# A minibinder for a BrnT family toxin

The target was a BrnT family toxin from a Chloroflexota bacterium.

Target sequence: MEFEWDGNKRRINLQKHGLDFADAYQAFTKDAFIIADDREDYGEDRYILLGPMRERIVVIVFTVRDDVIRVISMRQANKRERKSYVQRRYGTNR

Starting binder: QPPPAPPGRGTLDVLLDGDVVYAVRADGEPYINPPNLAHHSPRRVRSALRVARVARRALVELERARR

Predicted complex (target, then binder):
């Protein structure tokens, strides 16, 4: 199991959001949802993980290259995203 | 073979346009949702399933490390 990233993007993301790409592996759990990211034509398929990491809900944009997870960005979920996560995880499939 | 577990809480759901196409069953084995696959292009399905398999590998490795 391997994760990778661009080193400059890792540094910028840590400065901007306080989250280190090196910790992204912690969010790949059964409590996560992975959603195709069709917002733009990125030249490759991108995906969004929405899930808990420690005591927060994070949004991780990633792709897969050669069976390696490449982290593109990582931030805290906003209020609407947290509400959506809670509804899907706890409120809709009982 | 046992029947696939339904998608749900704690199953690492992978979605295309709101449709769950892949989940990890309670026993840790993958479940691919055949009724949902037909609604999407084969290229999108192949991409999502590849991502799902890699993500499942990461999940399994993390769970092993926590034991």

All structures and binding outcomes here were computed, and none was tested experimentally.

## The binder's strands

The first variant combined G10T and L12M. Loop residue G10 had grazed the target, while L12, on the first strand, lay against target A32 and I34 and shared a backbone hydrogen bond with target K30. Modeling placed the pair below the starting design, which remained the running best. M12 kept the bond but left target A32 and I34 for K30. Lost hydrophobic contact may have mattered, though neither mutation was isolated.

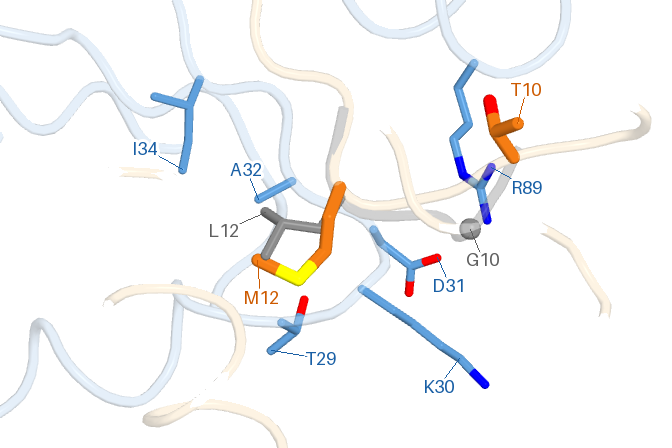
L12M and G10T near target K30, A32, I34 and R89, with old side chains gray, new ones orange and target residues blue. Only one of the repeated predictions is pictured each time, with dashes for its possible hydrogen bonds; some don't hold up in repeat predictions, and the text doesn't count them.

L16Y changed a first-strand leucine that only brushed target A36. Predicted binding trailed that of the running best by a wide margin. No reliable bound arrangement emerged, so contacts could not explain why.

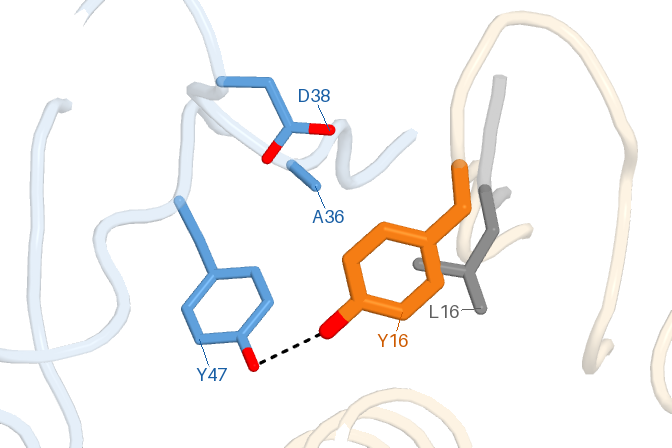
L16Y beside target A36, D38 and Y47.

V24E put an acid on the second strand, where valine had skimmed target K30. The prediction was that it weakened binding. Glutamate formed no salt bridge with that lysine, and binder L12 and A55 lost contact with target I34 and F28, respectively. Other contacts appeared, suggesting a small, unhelpful shift in fit.

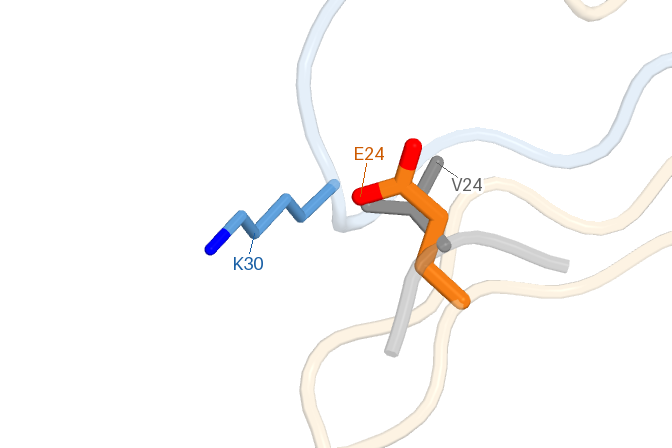
V24E beside target K30.

## The second helix and the first strand's surroundings

L62Q and E63Q came together in the second helix, where L62 had rested on target Y25 and E63 had grazed target K30. Predicted affinity stayed about the same, and neither was kept. Q62 lay against target Y25 and Q26 and hydrogen-bonded to the latter's backbone, perhaps offsetting the loss of leucine. Q63 made no lasting contact.

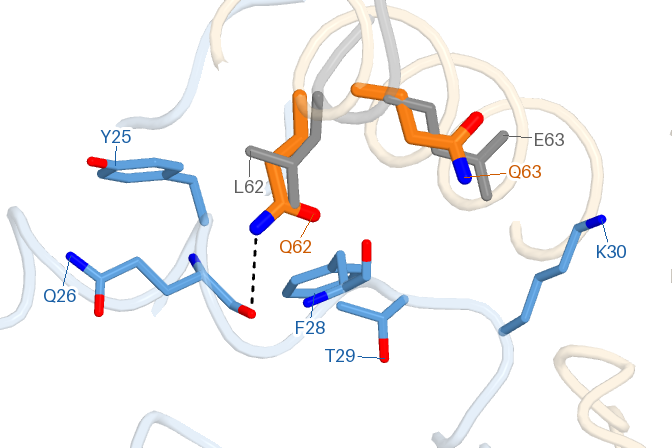
L62Q and E63Q near target Y25, Q26 and K30.

L15R replaced a first-strand leucine that leaned on target F33 and R88 and paired its backbone with target I34 and A36. It yielded a binder expected to grip far less firmly than the running best. The variant could not be placed with confidence. Plausibly, a positive charge was a poor substitute for leucine so near a target arginine.

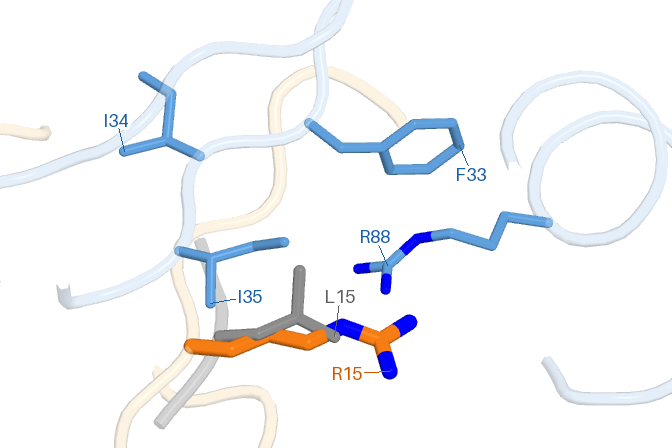
L15R among target F33, I34, I35 and R88.

R9H altered the loop before the first strand, where arginine had lightly touched target R89. Modeled binding improved, and this variant became the running best. Histidine only brushed target D31 and R89, so the contacts offered little explanation for the gain.

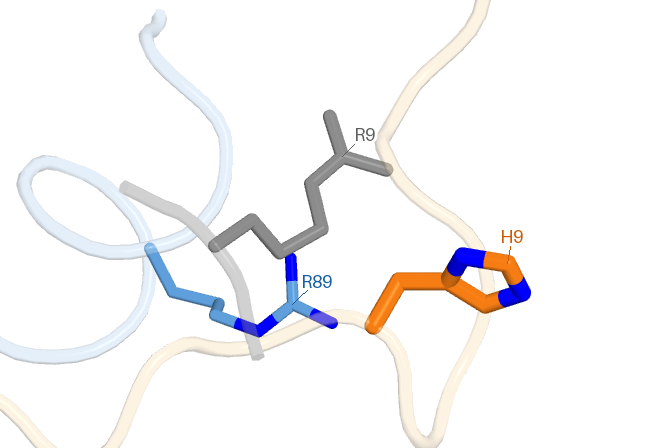
R9H near target R89, with the old binder laid onto the new pose.

## Around target F28 and I34

L12I moved the branch point of the strand side chain lying against target A32 and I34. Modeling placed it far below the running best. Isoleucine kept both contacts and added target T29, but the backbone pairing changed: binder residues 11 and 12 released target K30, while T11 and D13 bonded to target D31 and A32. Binder P6 also lost a hydrogen bond to target R89. The rearrangement may have been costly in this setting.

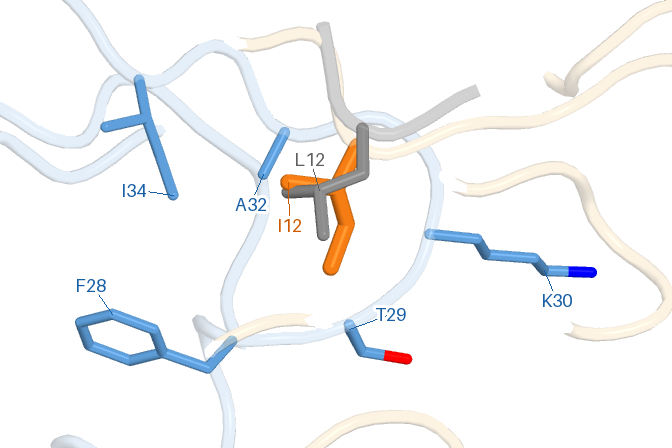
L12I among target T29, K30, A32 and I34.

The next variant paired L12I with I32V, at a binder loop position without steady target contact. Computed binding again fell far behind that of the running best. I12 touched target T29, A32 and I34 as before and again lacked the bond to target K30. Binder V32 made no stable contact and apparently offered no compensation.

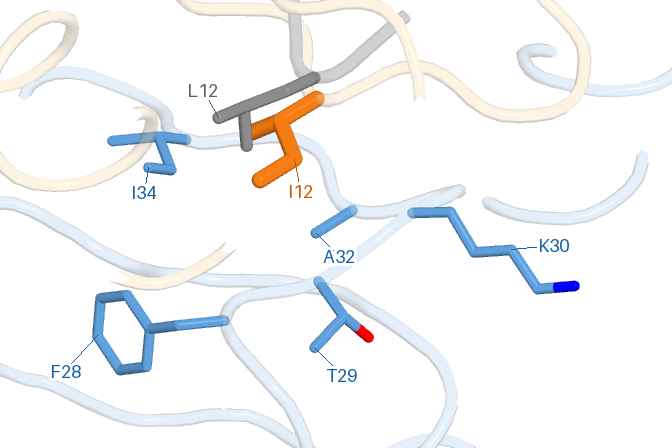
L12I in the variant carrying I32V, near target T29, A32 and I34.

L12M then returned to the site over target A32 and I34, alongside V20Q, at a second-strand position with no regular target partner. The forecast was much weaker binding. No trustworthy complex emerged, and the cost could not be assigned to either mutation.

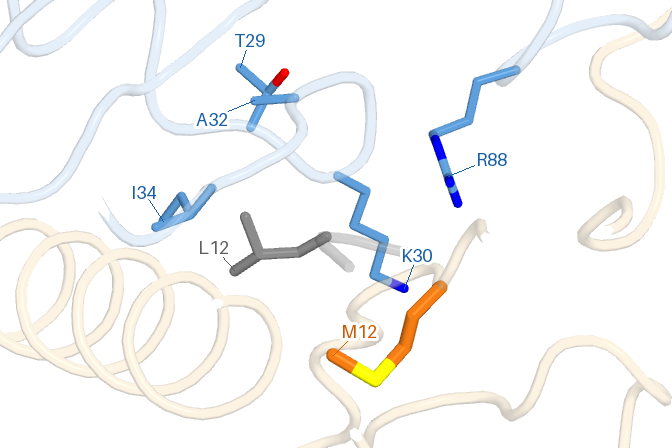
L12M near target K30, A32 and I34, with the variant laid onto the earlier design's pose.

A55L enlarged a second-helix alanine that sat against target F28. Predicted affinity dropped sharply. Leucine reached target F28, I34, F62 and I69, but binder V54 lost its contact with target I69, and binder P6 and G10 lost hydrogen bonds. The extra bulk probably displaced other parts of the binder, even though its chemistry suited this hydrophobic patch.

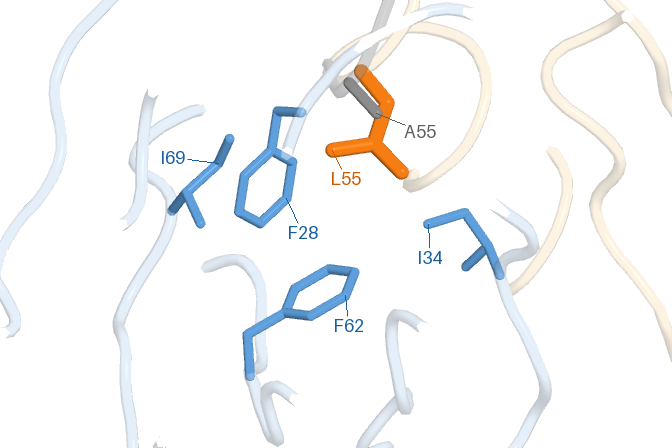
A55L among target F28, I34, F62 and I69.

L12I, at the leucine touching target A32 and I34, was next combined with P35R, at a first-helix proline with no lasting target contact. This yielded a binder predicted to grip more firmly, and both mutations joined R9H in the running best. I12 now reached target F28 as well as T29, A32 and I34, and the backbone bonds to target D31 and A32 reappeared. Because L12I alone had fared so poorly, P35R made the difference between the two variants. R35 had no steady target partner, so its effect was presumably indirect, perhaps through the binder's shape or charge.

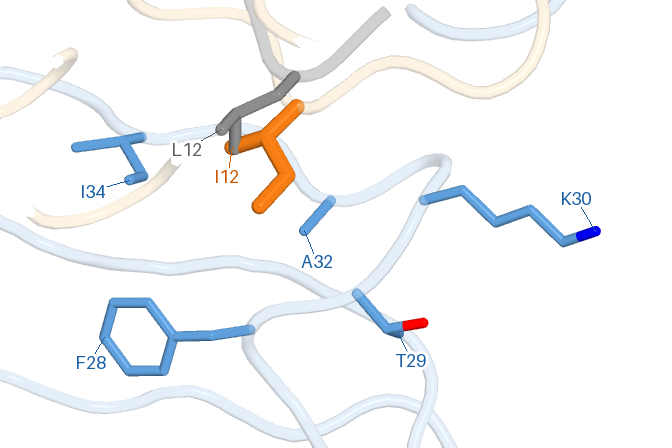
L12I in the variant carrying P35R, near target F28, T29, A32 and I34.

## The binder's ends and the pairing strand

R67Q changed the binder's C-terminal residue, which had no consistent contact with the target. Modeled binding was greatly reduced. Glutamine made no such contact either, leaving the result unexplained.

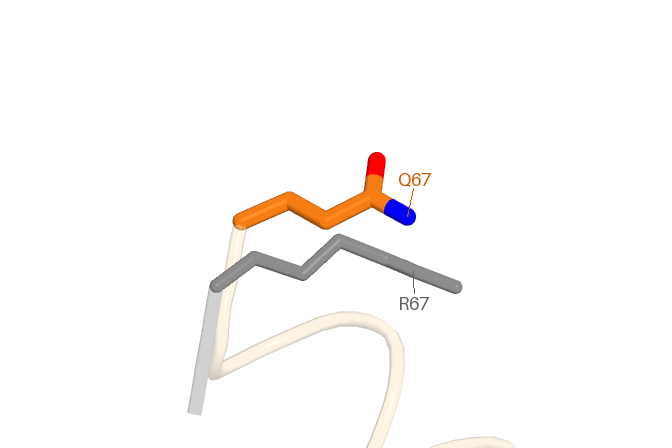
R67Q, with no target residue close enough to draw.

H9R restored the original loop arginine, together with L49R in the second helix. Neither old residue steadily touched the target in the running best. Modeling placed the pair about level with it, and they were not adopted. R9 grazed target D31, R49 found no partner, and binder R53 gained a salt bridge to target D67. Opposing effects may have cancelled.

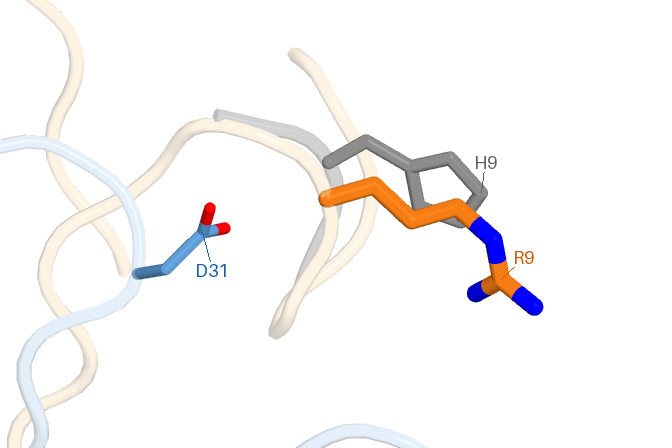
H9R beside target D31.

L15R was tried on the updated binder, where leucine rested on target F33 and shared a backbone bond with target I34. Predicted binding lagged far behind that of the running best. Residue 15 made backbone bonds to target I34 and A36, but arginine left target F33 and brought its charge near target R88. Lost packing and repulsion could account for both L15R results.

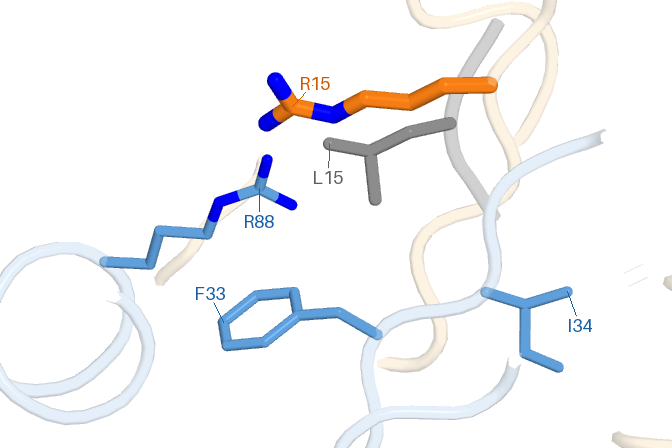
L15R near target F33, I34 and R88.

G8F added an aromatic ring to the loop before the first strand, where glycine had skimmed target D31. The estimate was that it weakened binding substantially. Phenylalanine still only skimmed that residue, while binder A58 and L62 lost contact with target F28 and Q26, despite gains elsewhere. The loop may have needed glycine's backbone freedom.

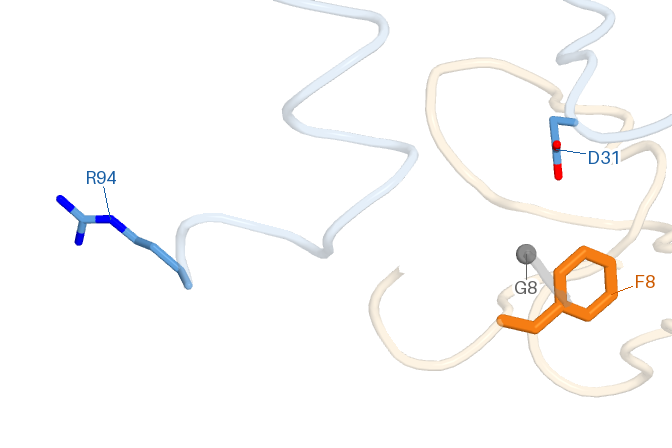
G8F near target D31 and R94.

## Polar positions on the helix and strand

P7D and S47Y changed a loop proline without steady target contact and a second-helix serine that hydrogen-bonded to target D45 and Y47. Predicted affinity fell steeply. The binder's new tyrosine pressed against the same two residues without those bonds, and D7 only brushed target R89. Losing the serine's bonds was a plausible cause, but the mutations were not tested separately.

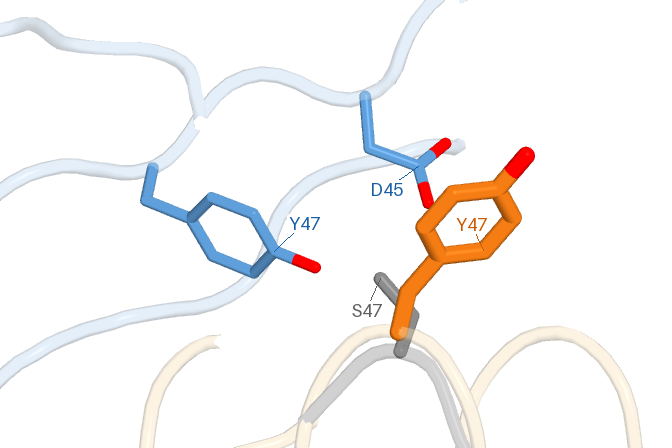
Binder S47Y beside target D45 and Y47.

D13S shortened a first-strand residue that lay against target F33 and paired its backbone with target A32 and I34. It yielded a binder expected to hold far less firmly than the running best. Serine preserved those contacts, but binder G10 and T11 lost their bonds to target D31, and I12 slipped off target F28. Aspartate may have helped position the neighboring loop and strand.

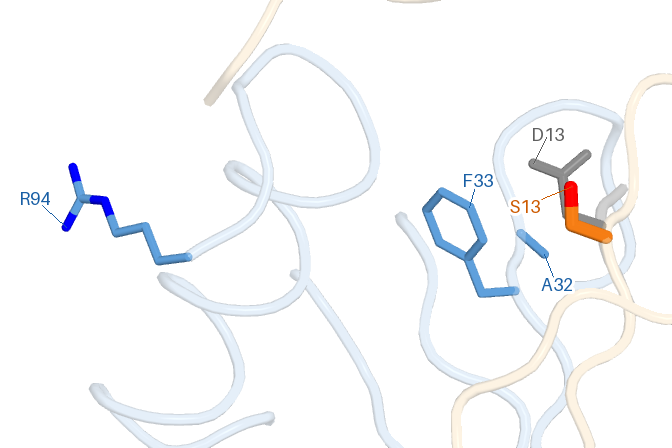
D13S near target A32, F33 and R94.

## The whole interface

The overall best design carried R9H, L12I and P35R. It was predicted to bind far better than the start, with a confidently modeled interface.

Final binder: QPPPAPPGHGTIDVLLDGDVVYAVRADGEPYINPRNLAHHSPRRVRSALRVARVARRALVELERARR

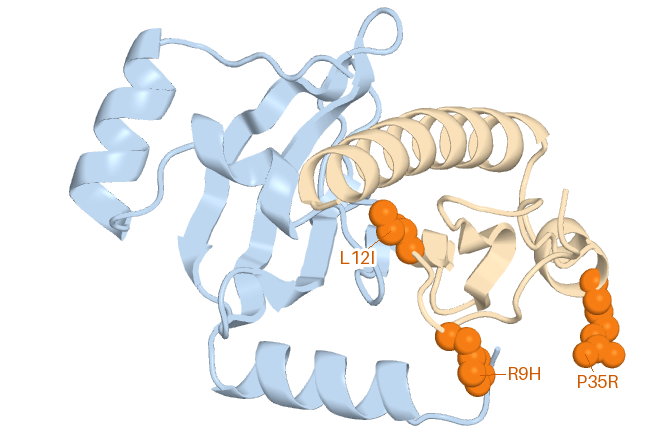
The final complex, with the target pale blue, the binder pale orange and the side chains from R9H, L12I and P35R as orange spheres.

The predictions favored a binder whose residues 10 to 15 made backbone hydrogen bonds along target D31 to I34. They preferred aspartate to serine at binder position 13, and hydrophobic leucine at 15, against target F33. Isoleucine at 12 covered target F28, T29, A32 and I34, but was favored only alongside R35.

The second helix supplied the other main surface. Compact nonpolar side chains at V51, V54 and A58 met a patch including target F3, F28, I34, F62 and I69. Binder R43 and R44 formed salt bridges with target D45 and D38, and the small, polar S47 bonded to target D45 and Y47. Of these binder positions, only 47 was varied. Position 62 appeared to tolerate leucine or glutamine.

The predictions argued against arginine at binder position 15, glutamate at 24, and added bulk at 8, 16, 55 and possibly 47. They also preferred arginine to glutamine at 67, a reminder that a residue without a visible target partner was not necessarily free to change.